# Mutating a minibinder against a PKD domain-containing protein

The target is a PKD domain-containing protein from Luteitalea sp.

Target sequence: MTWISRHSRSVLAVAVAWSALALPAQRAALARAGDGERPELTLKATPLVAFTPAQIRLAVEVKGGQDDYEAFYCADIEWDWGDETRSELRSDCEPYEQGKSEIKRRYMVTHTYRIGGQYRIVFRLKRGDNVVGSATTTVQIRSGLRDLGSPW

Starting binder: QVDVRDVLSDEQLRDFIRWILEQNYEILRENGRMIYYVAVPVRGRRYELRAVLRYEDGEARLKDLSAERLQ

Modelled complex:
């Protein structure tokens, strides 16, 4: 508690008297309660190995943390399929209300691979341009006997 | 931006629409809407298709489909 005296009279005081006030605000922002209970994301693909045409089921679970974790509330969703396709889902929800709003705990989607390859799949939660959460998995797709020539 | 009909034939367009609505039915029923991006090679060029999908009145619907040349 007796450590404050060095800061109030330094050479930084000329231009710093106003700049030093930023440090307390910055530390207060870092201490905000909303950051303490972040949920964890897990992503599973089923099956992990398949022949084309390969329909893969993706499941995301959002475990632990606060039910009202604001960064995850009504977040937009992006799936990057690793095959030059991607899916974006826009969320539309009631305004956030601390202690009452609830985050979504499970996401499910399917994707079909028609060309053999190893694909890295990325799930993203987004708020505007900011990625607020992500999970990844990899699937191994092997060429089947059917040569379709078309991705659909 | 290019006209999707300059990228896909009428038959390819019908097949694409059927396929994308079928593949995304469960997601749409649960989420109400999505945007799907797919890169396709056509005659030595690459295009990105952008499909806007919605679940309305008990069914999946394609609301917009556009194409952009990538190369």
């Amino acid at each position: 508690m007796t450590w404050i005296s060095r800061h109030s009279r330094s050479v930084l005081a000329v231009a710093v008297a106003w700049s030093a006030l930023a440090l307390p605000a910055q530390r207060a922002a870092l201490a905000r309660a909303g950051d303490g209970e972040r949920p964890e994301l897990t992503l599973k693909a089923t099956p992990l190995v398949a022949f084309t045409p390969a329909q893969i089921r993706l499941a995301v679970e959002v475990k632990g943390g606060q039910d009202d974790y604001e960064a995850f509330y009504c977040a937009d969703i992006e799936w990057d399929w690793g095959d030059e396709t991607r899916s974006e889902l826009r969320s539309d929800c009631e305004p956030y209300e601390q202690g009452k709003s609830e985050i979504k705990r499970r996401y499910m989607v399917t994707h079909t691979y028609r060309i053999g390859g190893q694909y890295r799949i990325v799930f993203r939660l987004k708020r505007g341009d900011n990625v607020v959460g992500s999970a990844t998995t990899t699937v191994q797709i092997r060429s089947g006997l059917r040569d379709l020539g078309s991705p659909w | 931006q290019v006209d999707v009909r300059d990228v896909l034939s009428d038959e390819q367009l019908r097949d694409f629409i059927r396929w994308i609505l079928e593949q995304n039915y469960e997601i749409l029923r649960e989420n109400g809407r999505m945007i799907y991006y797919v890169a396709v090679p056509v005659r030595g060029r690459r295009y990105e298709l952008r499909a806007v999908l919605r679940y309305e009145d008990g069914e999946a619907r394609l609301k917009d489909l556009s194409a952009e040349r990538l190369q």

Every structure and binding outcome here is a computed prediction, with no affinity measurement behind it.

## Glu48Arg

Binder Glu48 forms a salt bridge with target Arg86, so what happens if its charge is reversed?

The mutant is predicted to destabilize the complex. Arg48 sits near Arg86, probably turning attraction into repulsion. The starting design remains the incumbent, the best so far.

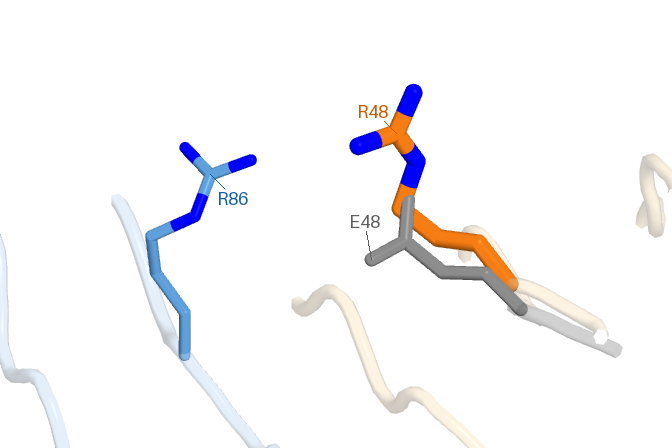
Glu48Arg beside target Arg86, with the old side chain gray, the new one orange and the target blue. In every panel, a dashed line is a polar contact in that particular model; the text counts only contacts that most of the models share.

## Ile20Val + Tyr36Phe + Val38Ala + Ala39Val

On the binder's first strand, Tyr36 touches target Thr85 and Ser87 and hydrogen-bonds to His111, Val38 touches Thr85, and Ala39 pairs backbones with Glu84. Helical Ile20 makes no lasting contact. What comes of changing all four?

The mutant is predicted to stabilize the complex greatly and becomes the incumbent. The pose shifts: Phe36 retains Ser87, Ala38 meets target Trp152, and Val39 keeps the pairing. Binder Arg33 gains backbone bonding to target Arg90, and binder Arg54 a salt bridge to target Asp92. Smaller side chains may let the strand settle better, but no mutation can be credited alone.

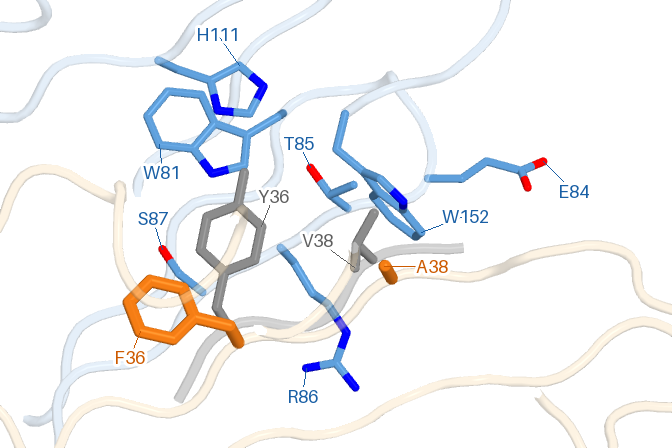
Tyr36Phe and Val38Ala near target Thr85, Ser87, His111 and Trp152.

## Asp15Glu + Gln23Met + Leu28Asn + Ala38Val

Binder Asp15 grazes target Trp152, Gln23 grazes His111, Leu28 has no stable partner, and Ala38 rests against Trp152. How does restoring Val38 fare alongside three helix mutations?

Together they are predicted to destabilize the complex, and are dropped. Met23 reaches target Trp81, Val38 touches Thr85 and Trp152, and Glu15 and Asn28 contribute little. The added contacts do not explain the loss.

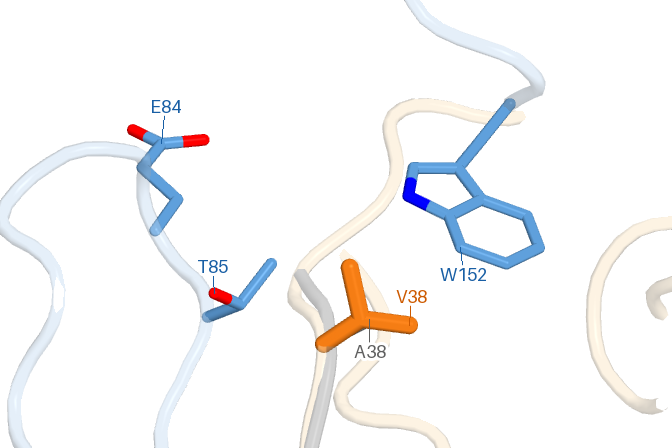
Ala38Val with target Glu84, Thr85 and Trp152.

## Arg46Asp

On the binder's second strand, Arg46 forms a salt bridge with target Glu84. Can an acid take its place?

Destabilization of the complex is predicted, so Arg46 stays. Asp46 finds no partner, and binder Val39 stops packing against Glu84. A short, negative side chain presumably cannot hold that carboxylate as arginine does.

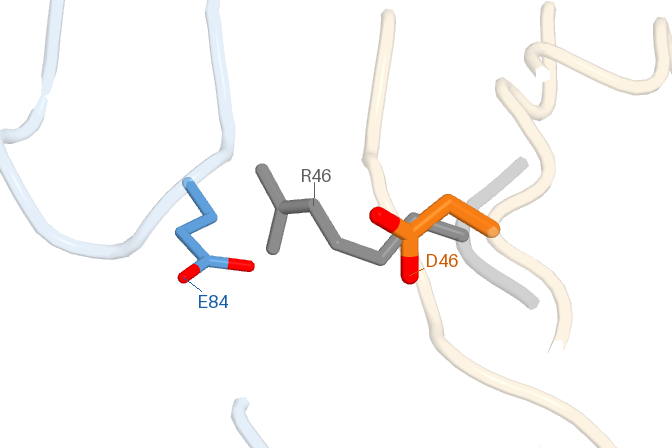
Arg46Asp beside target Glu84.

## Met34Gln + Ile35Thr + Val39Tyr

Binder Met34 lies against target Leu89, Ile35 pairs with Glu88 and touches Arg90, and Val39 pairs with Glu84. How does the strand take more polar side chains?

This mutant is predicted to destabilize the complex severely and is discarded. Gln34 still touches Leu89, but Thr35 now pairs with target Arg90 and Tyr39 with Arg86. The strand has slipped by two residues, apparently into a less favorable register.

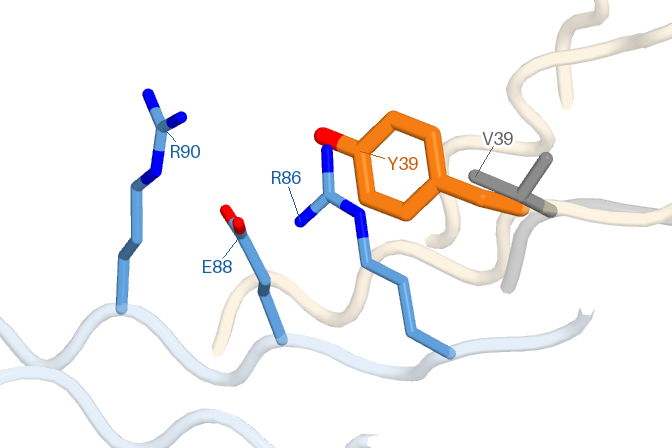
Val39Tyr near target Arg86, Glu88 and Arg90, with the old binder laid onto the new pose.

## Asn24Ser + Asn31Ile + Phe36Ser + Tyr37Gln

Binder Asn24 hydrogen-bonds to target Thr110, Asn31 skims Ser91 and Asp92, and Phe36 touches Ser87. Tyr37 pairs with Arg86, lies against it and Glu88, and hydrogen-bonds to Glu88. What follows when both rings go?

A large destabilization of the complex is predicted, and the incumbent stands. Ile31 gains target Leu89, but Ser24 loses its bond and Ser36 hardly reaches the target. Gln37 holds Arg86 while losing Glu88. Lost aromatic packing is a plausible cause, though not an isolated one.

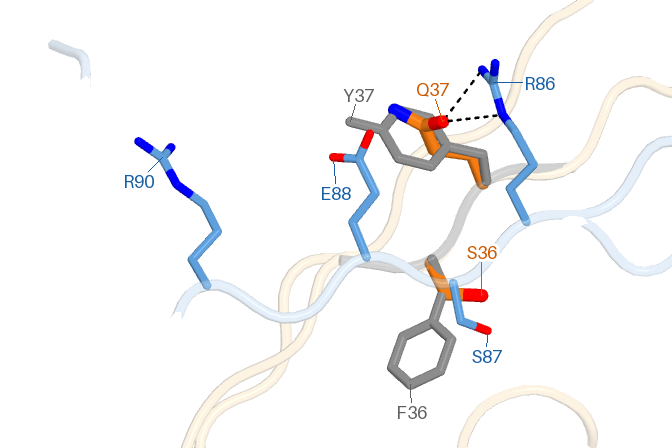
Tyr37Gln and Phe36Ser with target Arg86, Ser87, Glu88 and Arg90.

## Asp15Glu + Phe16Trp + Leu28Asn

Binder Phe16 rests against target Trp152, which Asp15 only brushes, while Leu28 has no regular contact. Does a larger ring matter?

Predicted stability is essentially unchanged, so the incumbent stays. Trp16 keeps the Trp152 contact, Glu15 remains peripheral, and Asn28 touches target Leu89. Asp15Glu and Leu28Asn seem tolerable here, which casts suspicion on their earlier companions, Gln23Met and Ala38Val.

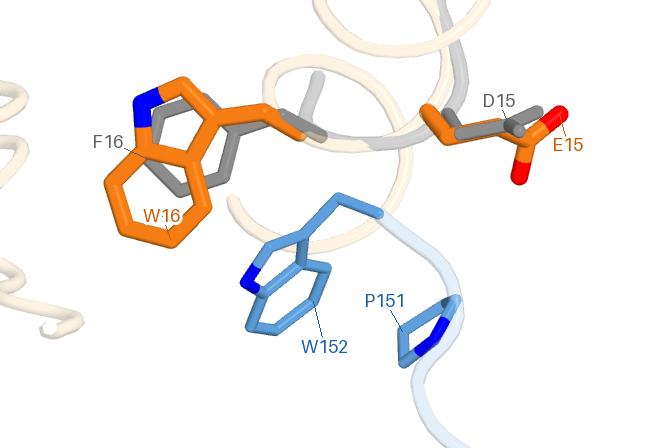
Phe16Trp and Asp15Glu near target Pro151 and Trp152.

## Glu26Asp + Leu28Phe + Arg46Glu

Binder Glu26 and Arg46 form salt bridges with target Arg57 and Glu84, respectively, and Leu28 has no partner. What does this combination do?

It is predicted to destabilize the complex and is set aside. Asp26 trades its bridge for backbone bonding and packing with target Met108, while Phe28 and Glu46 engage nothing. Binder Val39 again loses its packing against Glu84, suggesting that a longer acid at 46 shares aspartate's problem.

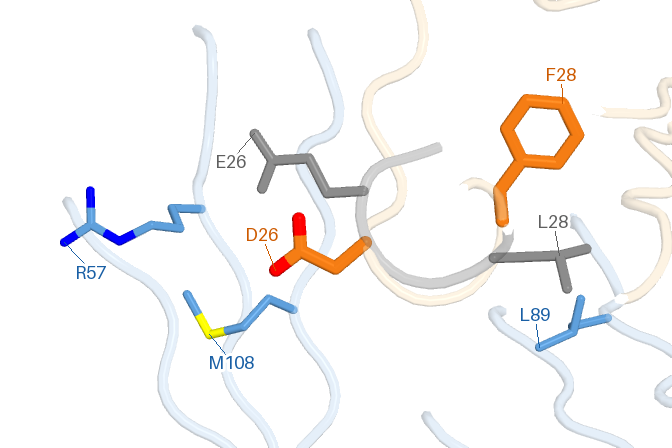
Glu26Asp and Leu28Phe with target Arg57, Leu89 and Met108.

## Pro41Ala

Pro41, on the binder's first strand, makes no lasting contact with the target. Does its identity matter?

Alanine is predicted to stabilize the complex greatly, giving a new incumbent. Ala41 has no partner either, but the pose shifts. Binder Trp19 leaves target Thr85 for Pro151, binder Gln23 bonds to the backbone of target Thr112, and binder Asn31 reaches target Leu89. Proline restricts the backbone and lacks an amide hydrogen, so its removal may let the strand relax.

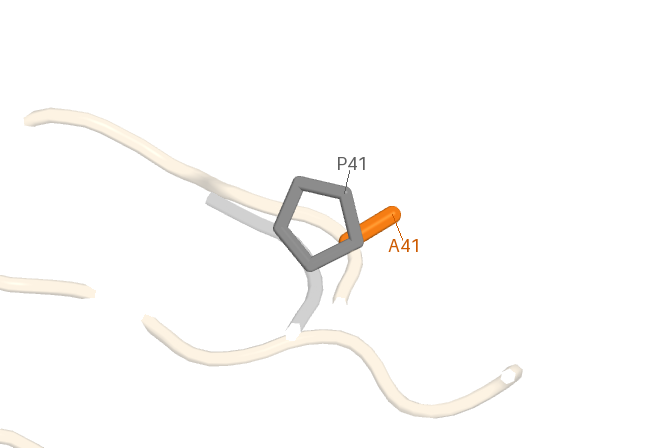
Pro41Ala, with no target residue close enough to be drawn.

## Asp15Ser + Ile27Thr + Tyr55Trp

Binder Asp15 now lies against target Trp152, Ile27 touches Leu89 and Val109, and Tyr55 has no stable contact. Where do these mutations lead?

They are predicted to stabilize the complex, and all three enter the incumbent. Ser15 hydrogen-bonds to the backbone of Trp152, Thr27 keeps both hydrophobic neighbors, and Trp55 remains unengaged. The new bond or the removal of a charge may help, but neither is tested alone.

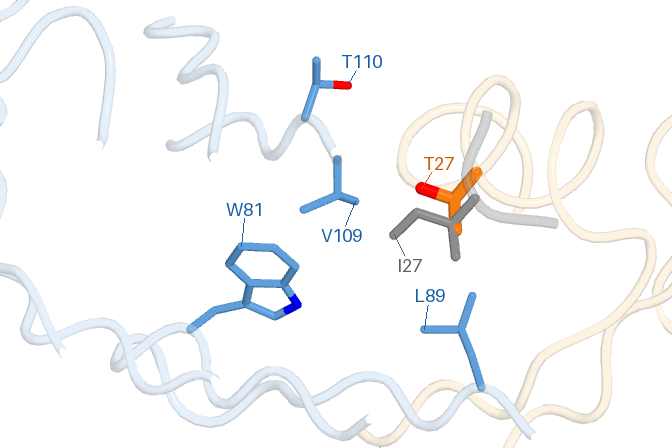
Ile27Thr among target Trp81, Leu89, Val109 and Thr110.

## Arg33Tyr + Met34Ile + Ala38Ile + Val39Gly

Binder Arg33 skims target Leu89 and Asp92, Met34 touches Ser87 and Leu89, Ala38 grazes Glu84 and Thr85, and Val39 pairs and packs with Glu84. What if the strand's bulk is redistributed?

The complex is predicted to be strongly destabilized, and the mutant is dropped. Tyr33 stays marginal, Ile34 keeps its partners, and Ile38 reaches target Thr85 and Trp152, while binder Leu8 and Gln12 lose Trp152. Gly39 retains only the backbone pairing. Glycine may loosen the strand, and isoleucine at 38 may displace the helix.

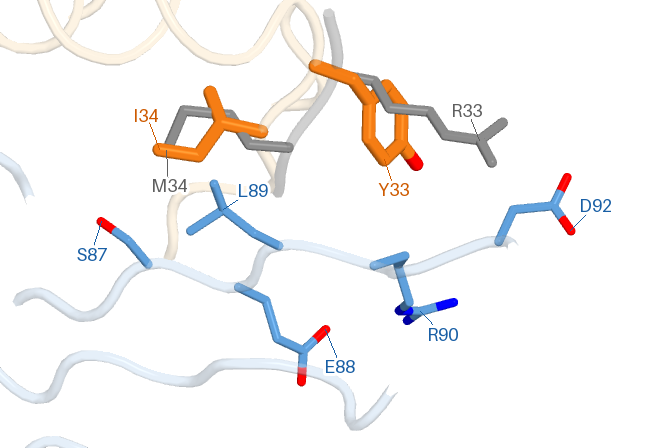
Met34Ile and Arg33Tyr along target Ser87, Glu88, Leu89, Arg90 and Asp92.

## Tyr37Phe

Binder Tyr37 pairs with target Arg86, lies against it and Glu88, and hydrogen-bonds to Glu88. How much is its hydroxyl worth?

The prediction leaves stability about level, and tyrosine stays. Phe37 loses the bond to Glu88 but keeps the pairing and packing, so the ring appears to matter more than the hydroxyl.

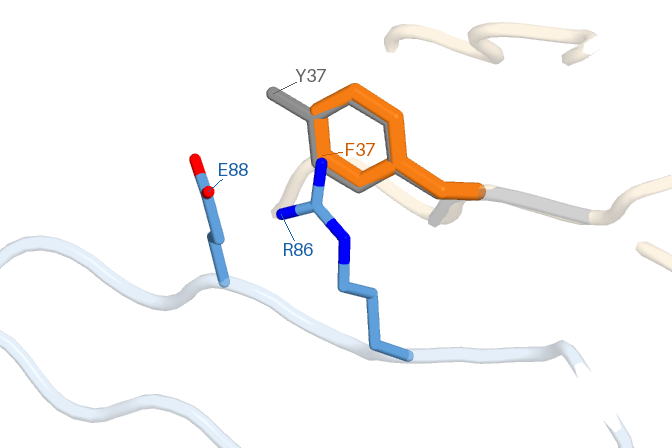
Tyr37Phe beside target Arg86 and Glu88.

## Glu30Gln + Tyr37Gln + Ala38Gln

Binder Glu30 brushes target Met108, Tyr37 spans Arg86 and Glu88, and Ala38 grazes Glu84 and Thr85. What do three glutamines make of these sites?

They are predicted to destabilize the complex sharply and are not kept. The binder adopts a different pose, with Gln30 free, Gln37 paired to target Glu88, and Gln38 bonded to Ser87 and the Arg86 backbone. These polar contacts probably cannot repay the lost ring and strand register.

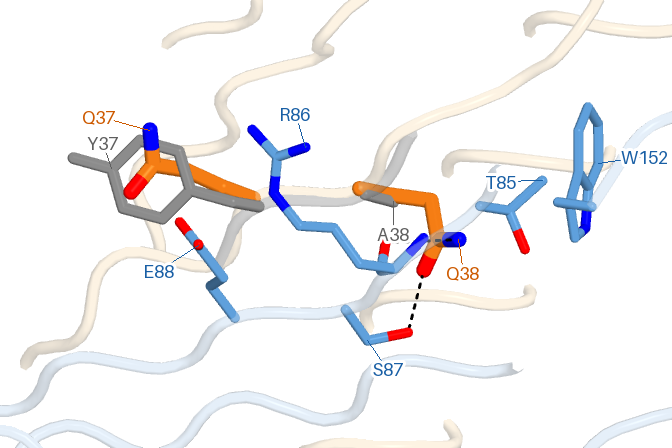
Tyr37Gln and Ala38Gln near target Arg86, Ser87 and Glu88, with the old binder laid onto the new pose.

## Leu8Tyr + Gln23Met + Glu30Arg + Tyr37Trp

Binder Leu8 touches target Trp152, Gln23 bonds to His111 and Thr112, Glu30 skims Met108, and Tyr37 spans Arg86 and Glu88. How do these replacements fit?

The prediction is a major destabilization of the complex, so the incumbent holds. In a shifted pose, Tyr8, Met23 and Arg30 lack lasting contacts, and Trp37 touches Glu88 without pairing to Arg86. Methionine cannot reproduce glutamine's hydrogen bonds, and tryptophan may be too bulky, but the blame cannot be divided.

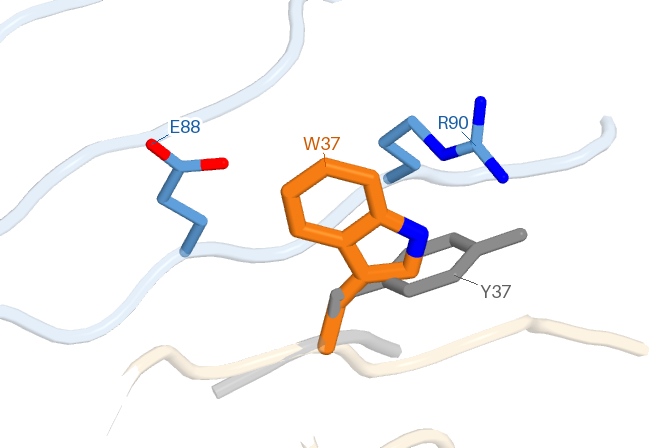
Tyr37Trp near target Glu88 and Arg90, with the old binder laid onto the new pose.

## Glu26Phe + Tyr37Lys + Ala38Glu

Binder Glu26 now only brushes target Thr110, Tyr37 lies across Arg86 and Glu88, and Ala38 grazes Glu84 and Thr85. What happens with charges at 37 and 38?

This mutant is predicted to destabilize the complex heavily and is discarded. Phe26 stays peripheral. Lys37 forms a salt bridge with Glu88 but sits near the positive Arg86. Glu38 touches Thr85 and bonds to target Trp152, which binder Gln12 loses. Repulsion and crowding may outweigh the new bonds.

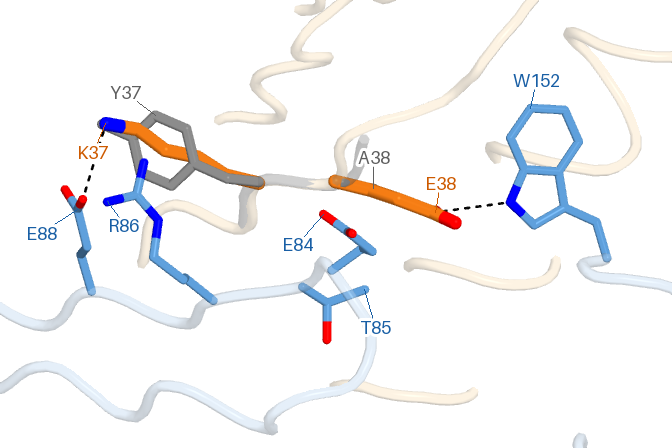
Tyr37Lys and Ala38Glu with target Thr85, Arg86, Glu88 and Trp152.

## Ser15Arg + Ser66Thr + Glu68Arg

Binder Ser15 bonds to the backbone of target Trp152, while Ser66 and Glu68, on the third strand, have no partners. What changes when all three are replaced?

Predicted stability hardly moves, and the incumbent is retained. Arg15 merely brushes Trp152, and Thr66 and Arg68 remain unengaged. The serine's hydrogen bond therefore looks dispensable.

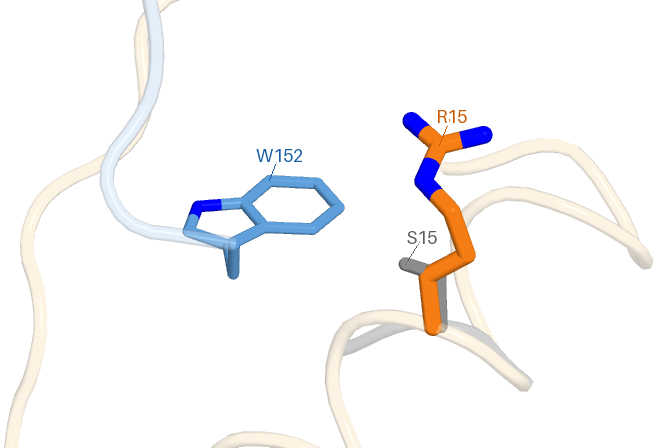
Ser15Arg beside target Trp152.

## What the target wants

The best design carries Asp15Ser + Ile20Val + Ile27Thr + Tyr36Phe + Val38Ala + Ala39Val + Pro41Ala + Tyr55Trp. It is predicted, with a confidently modelled interface, to form a far more stable complex than the start.

Final binder: QVDVRDVLSDEQLRSFIRWVLEQNYETLRENGRMIFYAVVAVRGRRYELRAVLRWEDGEARLKDLSAERLQ

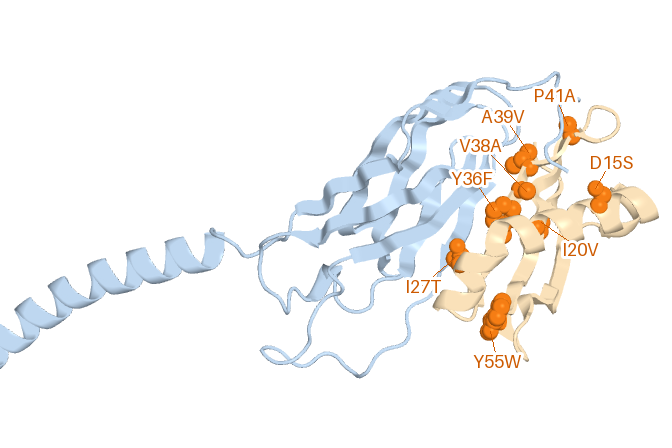
The final complex, target pale blue and binder pale orange, with side chains that differ from the start as orange spheres.

The predictions favor a binder strand whose residues 35, 37 and 39 pair with target Glu88, Arg86 and Glu84. Along it they favor phenylalanine at 36, tyrosine or phenylalanine at 37, a small residue at 38 and valine at 39, though the evidence for 36, 38 and 39 comes from combined mutations. Binder Arg46 and Glu48 supply opposite charges for target Glu84 and Arg86.

Elsewhere, binder Leu8, Phe16, Trp19 and Val40 give target Trp152 hydrophobic neighbors. Binder Gln23 offers an amide to target His111 and Thr112, while binder Thr27 and Met34 cover target Leu89.

The predictions argue against proline at binder position 41, charge reversals at 46 or 48, and combinations that enlarge 38, put glutamine, lysine or tryptophan at 37, or move the strand out of register.